# Side-chain replacements in a minibinder against a Fis family transcriptional regulator

The target was a Fis family transcriptional regulator from Burkholderiaceae.

Target sequence: MVRTIPFSQRSQTGRPRRSKSMLLPIPRAVANELALQVHLALAALRRGGTGDDARALLHAHVLAQSIAEAGYGVLEPEQVRAADAALIACFERGNTGGGWQLDEAGFEAVAQLVNVYDRQLQGAPLWALTEASERLERMGAGETSQQALRKSA

Starting binder sequence: MLTEKEKTALWLRLSMENFKKGVEDFKERFIEKTGGKGVENLLKIYKELIEDYKELIKKTLNS

The predicted pose of the binder on its target:
């Protein structure tokens, strides 16, 4: 009985390949530390925190939305709008000396966001961040006139 | 193959790139809602976050 095994031809292209590591999330210990920082910042803002607490939540808000747009984690438009309004109000209050805090509705909105971000840190692959960046570049290149009309309205 | 340190540093760099792009939309909405009051503090926070990313990447790769 004779078997033949054909060699598959491979083209050596100049296109870079994504490394296997980019299919995996960040190291668990790093994810846990980042998640802890955000949960602590959220808790502090309920009673009255600092601008650094609001800063941590702004960072999480922007990044969670970007990762969700790449397809990892679910943020409904209503959740995004509520968290956005809560953080703007928090910064406005803090900047005018009224204290860095979230009211009850704002705390609940940002807590939902923080839970999504925590899950993203635990499971989203590194590739998700690359995809999010590429989506923003494609939207800017192919949708500039549409975005300009929306912004001007 | 990337080491644990290299994966962490790459995550930090990609996160920094995404944050830079996404925060511009937040800044525009902030200005619309506040009339621009406090935008200097927001920009200061943005710059501090970028410097924190750079420092953490450096520490991660040098540790």

All structures, and the effect of every replacement, were inferred from computational predictions rather than measured.

## 1. S15→T

Versus the starting design, S15→T was predicted to bind far worse. In the binder's first helix, serine and threonine both rested against target L63, but with threonine, binder L2 lost hold of target S21 and binder E4 left target P27. The added methyl group may have crowded a tight spot and displaced the binder's N-terminal end. The starting design remained the incumbent.

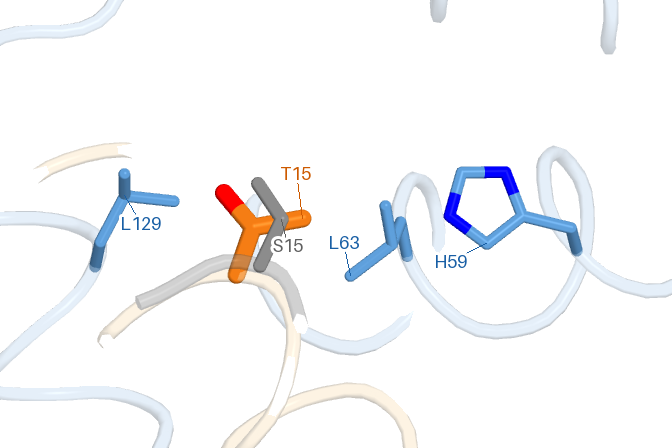
S15→T beside target H59, L63 and L129, with the old side chain in gray, the new one in orange and target residues in blue. Here and below, any dashes link polar atoms that lie close in one sampled model; the discussion ignores those that don't recur across predictions.

## 2. K7→Q

With K7→Q in place, the binder was predicted to outbind the incumbent. The lysine, early in the first helix, had lain against target S21 and L126. Glutamine kept L126, reached target P27 and formed hydrogen bonds to the backbone of target S21, L24 and P25. An amide can both donate and accept hydrogen bonds, which probably suited the exposed backbone where the target runs into a loop. This variant became the incumbent.

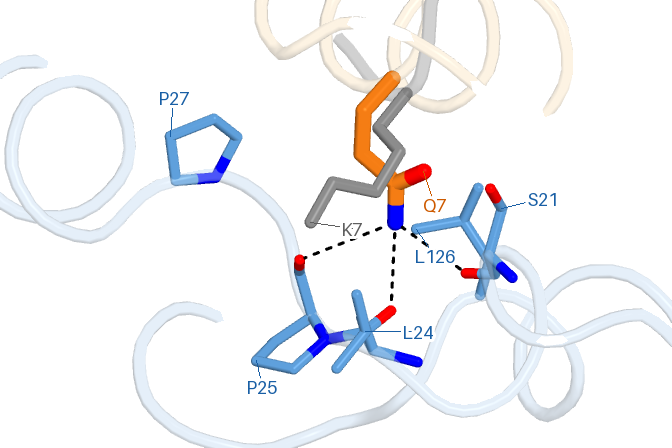
K7→Q with target S21, L24, P25, P27 and L126.

## 3. I45→H

Against the incumbent, the I45→H variant tied on predicted affinity. Histidine at this second-helix position preserved the isoleucine's contacts with target R55 and F91, touched G51 and hydrogen-bonded to R55. Nearby, binder E48 settled against R55, while binder N41 lost its hydrogen bond to target N95. The gains and the loss may have cancelled, and the replacement was not kept.

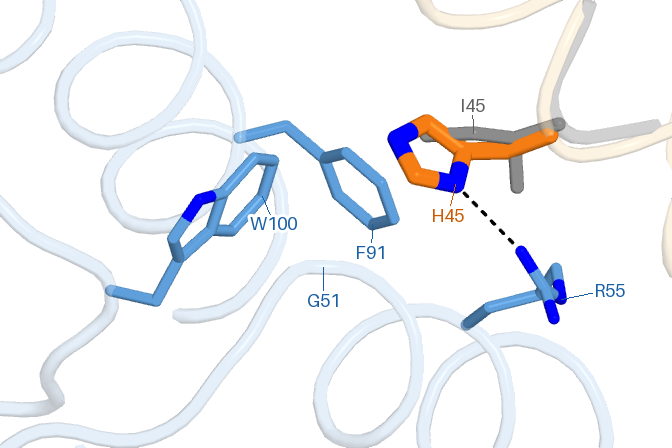
I45→H among target G51, R55, F91 and W100.

## 4. S15→R

S15→R appeared strongly detrimental to predicted binding. The variant could not be placed reliably on the target, so the arginine's contacts were unknown. The serine had faced target L63 in largely hydrophobic surroundings, where a long, charged side chain would be hard to accommodate. Together with the threonine result, this suggested that position 15 had little spare room. Serine stayed.

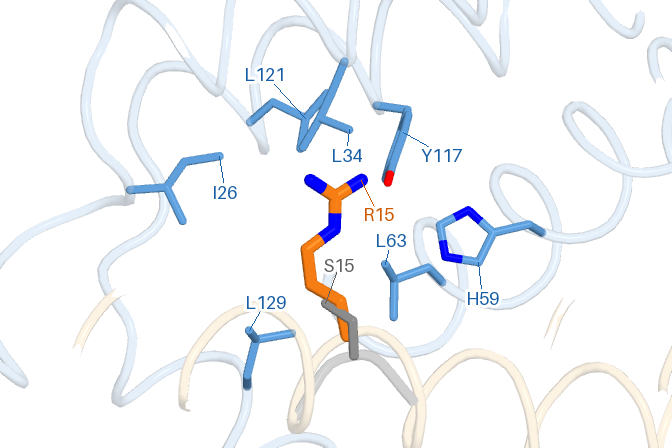
S15→R laid onto the incumbent's pose, near target L34, H59, L63, Y117 and L121.

## 5. R29→Y/N41→Q

As for R29→Y/N41→Q, the binder ended up with far weaker computed binding and no dependable docked structure. R29, in the binder's first helix, had formed a salt bridge with target D84, and N41, in its second, had hydrogen-bonded to target N95. Removing the positive charge was a plausible cause, but the two replacements were not tested separately. Neither was carried forward.

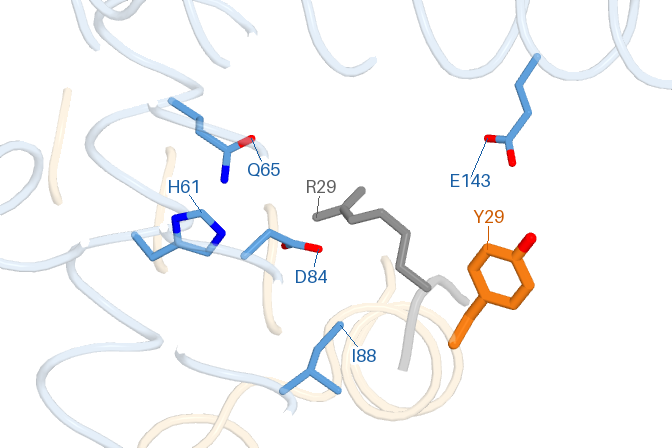
R29→Y superimposed on the incumbent's pose, with target H61, Q65, D84, I88 and E143.

## 6. W11→M

Versus the incumbent, W11→M was expected to bind much worse. The tryptophan had projected from the first helix into a hydrophobic pocket formed by target I26, L34, L121, L126 and L129. With methionine, the binder's placement became uncertain. Methionine is also nonpolar, but its slender, flexible chain probably could not fill the space as a broad ring did. Tryptophan was retained.

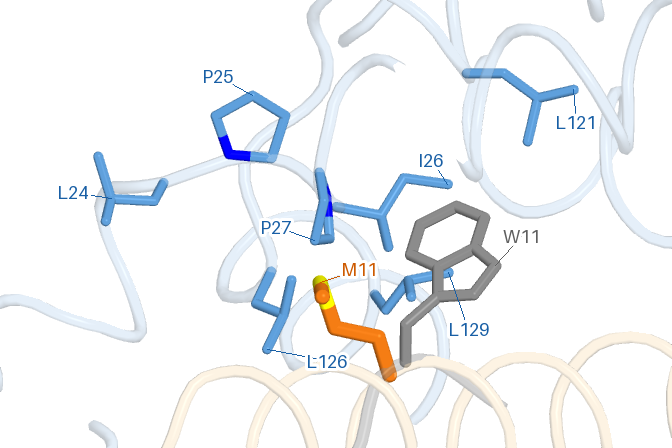
W11→M overlaid on the incumbent's pose, among target I26, P27, L121, L126 and L129.

## 7. F26→V

With F26→V in place, the binder fell far short of the incumbent in predicted binding. The phenylalanine, farther along the first helix, had occupied a second pocket lined by target L58, H61, D84, L87 and I88. No trustworthy complex emerged for valine. It was probably too short to span this pocket, and its branching near the backbone is also less favorable in a helix. The variant was dropped.

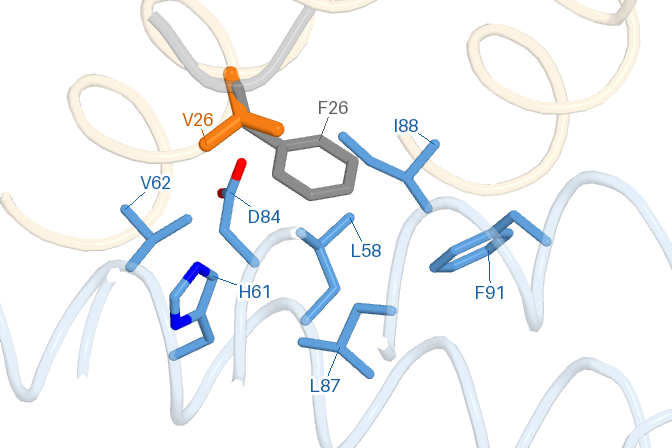
F26→V laid onto the incumbent's pose, with target L58, H61, D84, L87 and I88.

## 8. K33→H/E48→Q

Against the incumbent, the K33→H/E48→Q variant came out about level on modelled affinity. Histidine in the first helix leaned on target I88, as lysine had. Glutamine in the second helix still touched target R55 but gave up the glutamate's salt bridge. Binder F26 and F30 both gained contact with target F91, and F26 lost target H61. The salt bridge seemed either dispensable or offset by the other changes. The incumbent stood.

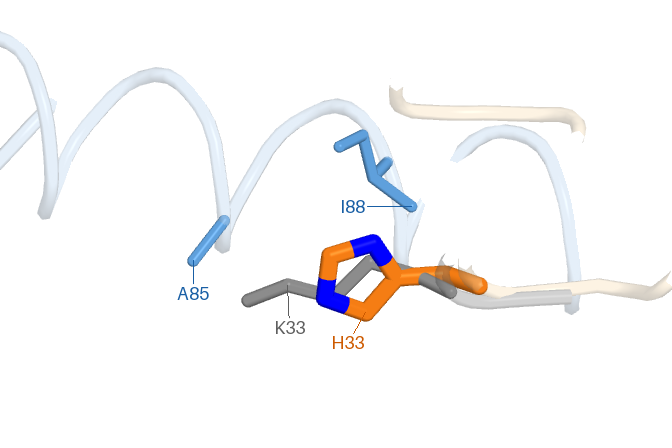
K33→H next to target A85 and I88.

## 9. L49→I

L49→I appeared beneficial to predicted binding. In the incumbent, this second-helix leucine had touched only target R55, whereas isoleucine met both R55 and H59. The two side chains are equal in size and differ in branching, so a closer fit was the likely explanation. Leucine had also reached H59 in the starting design, however, so that contact may not have been the whole reason. The variant became the incumbent, carrying K7→Q/L49→I.

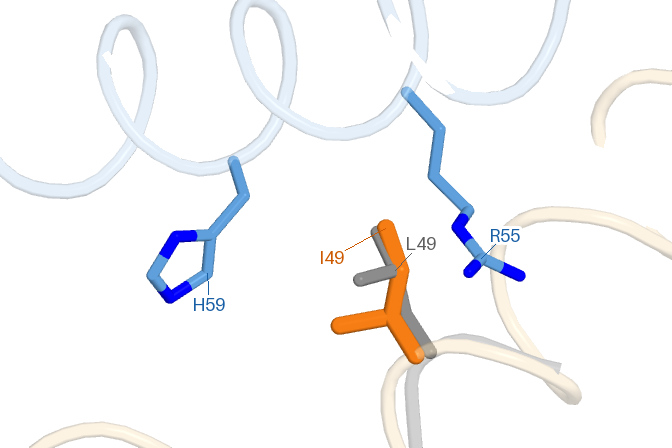
L49→I alongside target R55 and H59.

## 10. E4→H

As for E4→H, the binder was predicted to bind about as well as before. Both side chains, at the start of the first helix, rested on P27 in the target's loop. The glutamate had made no salt bridge with the target, which may explain why its charge could be removed at no evident cost. E4 was left in place.

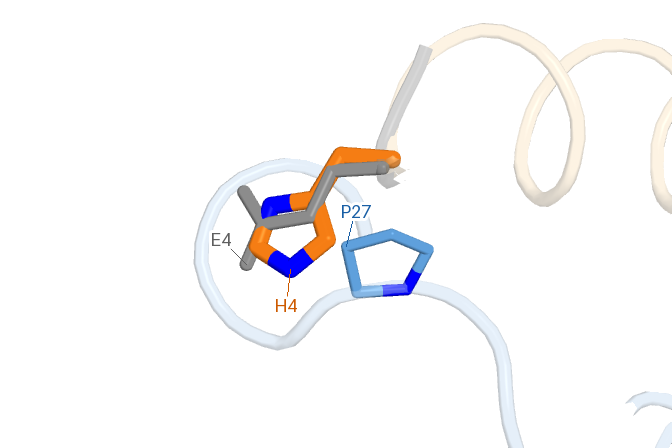
E4→H beside target P27.

## 11. F30→D

Versus the incumbent, F30→D was computed to bind far worse. The phenylalanine, late in the first helix, had covered target I88, and the aspartate variant gave no reliable binding arrangement. A short carboxylate cannot replace a ring's nonpolar surface and is costly to shield from water. Either effect, or a less stable helix, could have caused the loss. The incumbent was unchanged.

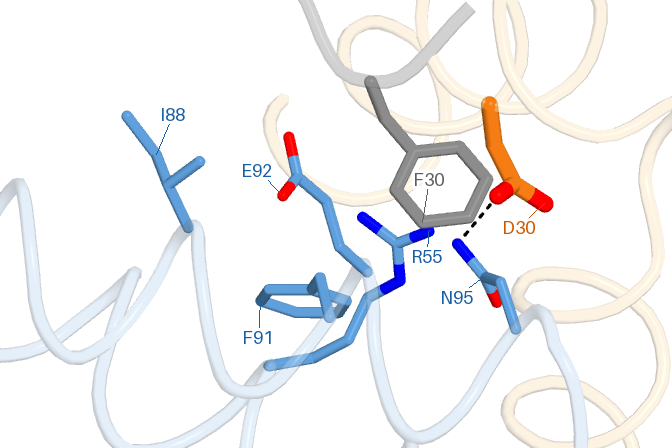
F30→D with target R55, I88, F91, E92 and N95.

## 12. L2→D/W11→K

With L2→D/W11→K in place, the binder was predicted to underperform the incumbent by a wide margin, and its position on the target was unresolved. L2, in the binder's N-terminal loop, had touched target S21 and made a backbone hydrogen bond to it. Binder W11 had filled the pocket of target I26, L34, L63, L121, L126 and L129. Putting a charge there seemed the likelier problem, given the earlier sensitivity to methionine, although L2→D may have contributed. Both were discarded.

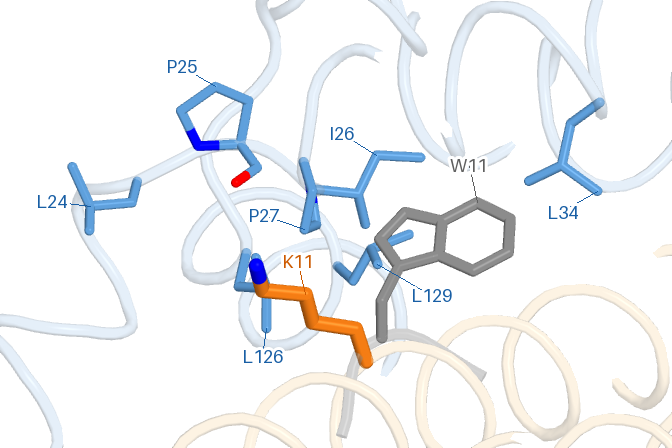
W11→K superimposed on the incumbent's pose, near target I26, P27, L34, L126 and L129.

## 13. Q7→V/D25→W

Against the incumbent, the Q7→V/D25→W variant roughly tied on computed affinity. Valine kept the contact with target L126 but lost the glutamine's hydrogen bonds to the backbone of target S21, L24 and P25. Farther along the first helix, D25 had lacked a steady partner, while tryptophan reached target Q65 and Q146. The new packing may have compensated for the lost hydrogen bonds, but neither replacement was tried alone. The pair was not adopted.

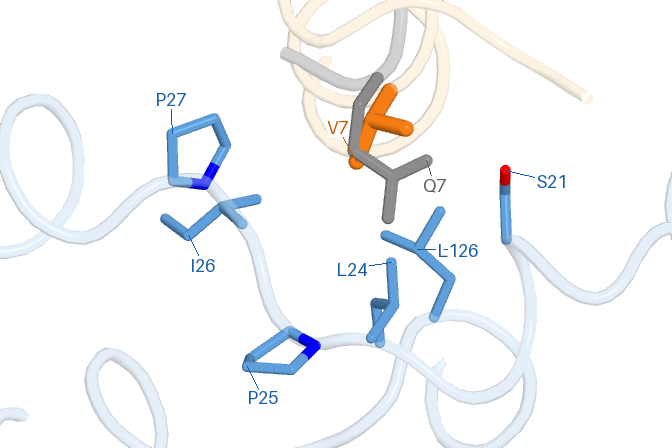
Q7→V with target S21, L24, P25, P27 and L126.

## 14. W11→F

W11→F appeared inconsequential for predicted binding. Phenylalanine retained the contacts with target I26, L34, L121, L126 and L129, losing only L63. Set beside the methionine and lysine variants, this suggested that the pocket favored a flat aromatic side chain without requiring tryptophan's full size or its ring nitrogen. The incumbent kept W11.

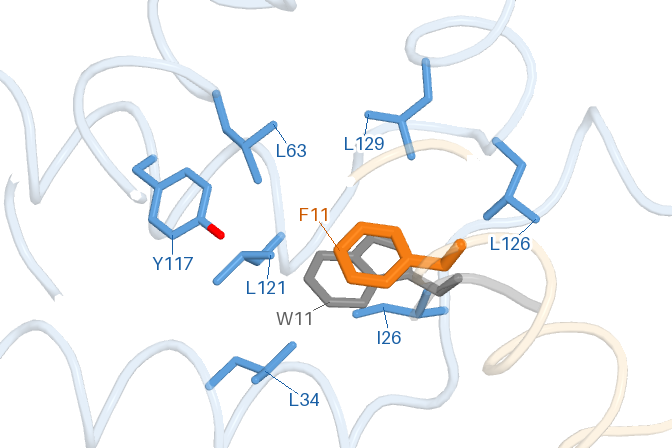
W11→F among target I26, L34, L63, L121, L126 and L129.

## 15. F26→Y/R29→I

As for F26→Y/R29→I, the binder ended up with much poorer predicted binding. Tyrosine stayed against target L58, H61 and I88 and hydrogen-bonded to the I88 backbone, but it lost target D84 and L87. Isoleucine only grazed D84 and I88, and the arginine's salt bridge to D84 was gone. Both variants that removed binder R29 had fared badly, which pointed toward that bridge, though each contained another replacement. The incumbent stayed.

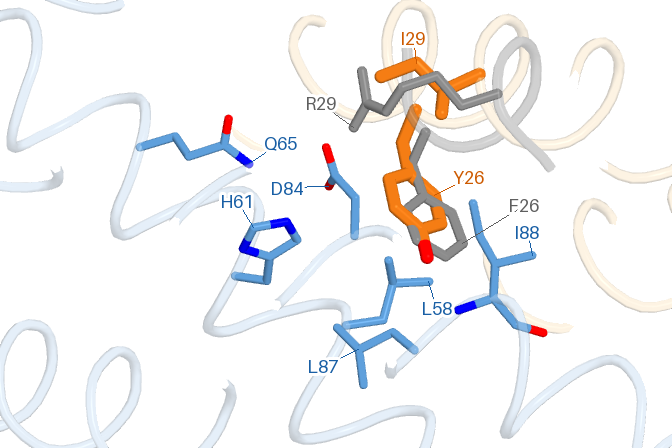
F26→Y/R29→I with target L58, H61, Q65, D84, L87 and I88.

## 16. N41→F

Versus the incumbent, N41→F was modelled as binding about equally well. This second-helix position traded its hydrogen bond to target N95 for ring packing against target F91, N95 and W100. Elsewhere, binder Q7 and E48 gained packing against target P27 and R55, respectively, while binder F26 lost target L87. The site seemed to accept either polar or aromatic contact, and the replacement was not taken up.

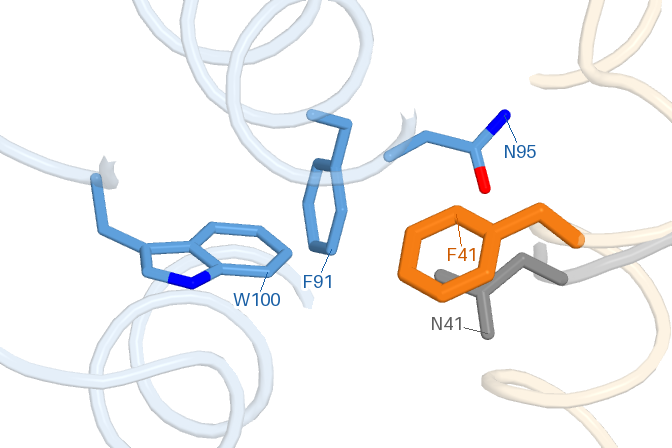
N41→F near target F91, N95 and W100.

## 17. F26→Y/I45→Q

With F26→Y/I45→Q in place, the binder was expected to outbind the incumbent. Tyrosine kept target L58, H61 and D84 and exchanged L87 and I88 for V62. Glutamine kept target R55 and F91 and added L58, so both binder helices now met that leucine. Binder Q7 and K33 also picked up target P27 and A85, respectively.

On the other hand, binder T34 left target E92, binder D52 lost its salt bridge to target R55, and binder D25 came close to the like-charged target E69. These mixed changes did not clearly explain the gain, and neither replacement could be credited alone. Tyrosine was at least acceptable here, with binder R29 present. The pair was carried forward.

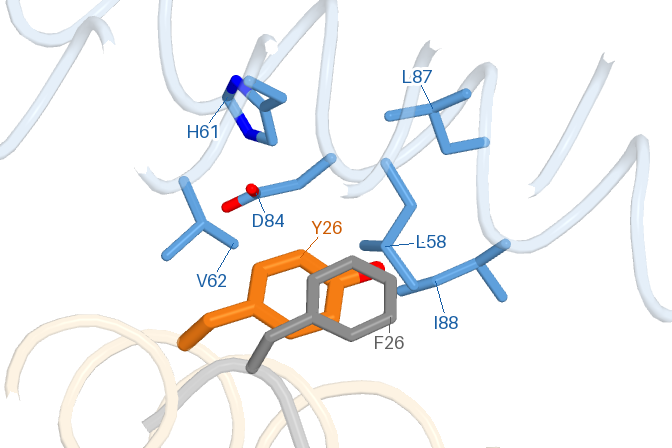
F26→Y among target L58, H61, V62, D84, L87 and I88.

## The final design

The best design overall was variant 17, which carried K7→Q/F26→Y/I45→Q/L49→I. It was predicted to bind far better than the starting design, and its interface was modelled with confidence.

Final binder sequence: MLTEKEQTALWLRLSMENFKKGVEDYKERFIEKTGGKGVENLLKQYKEIIEDYKELIKKTLNS

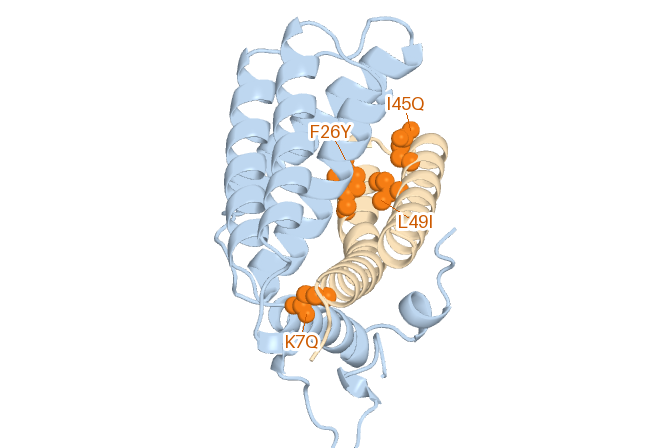
The whole final complex, with the target in pale blue, the binder in pale orange and the side chains that differ from the start as orange spheres.

## What this target wants from a binder

The predictions favored aromatic anchors along the binder's first helix. Position 11 took tryptophan or phenylalanine in the pocket around target I26, L34 and L129. Position 26 took phenylalanine, or tyrosine alongside binder Q45, against target L58 and H61, and binder F30 covered target I88. Between the pockets, the small serine was preferred at position 15.

Around these anchors, the favored designs had glutamine at position 7 to hydrogen-bond with the target backbone, and arginine at 29 opposite target D84. Binder N18, K21 and Y53 made polar contacts with target S66, E137 and H59, respectively, but were never varied. On the second helix, isoleucine was preferred to leucine at 49, while positions 41 and 45 tolerated both polar and nonpolar side chains.

The predictions argued against enlarging position 15, removing the ring at 11 or 26, and placing an acid at 30. Less directly, through paired replacements, they also argued against giving up the positive charge at 29.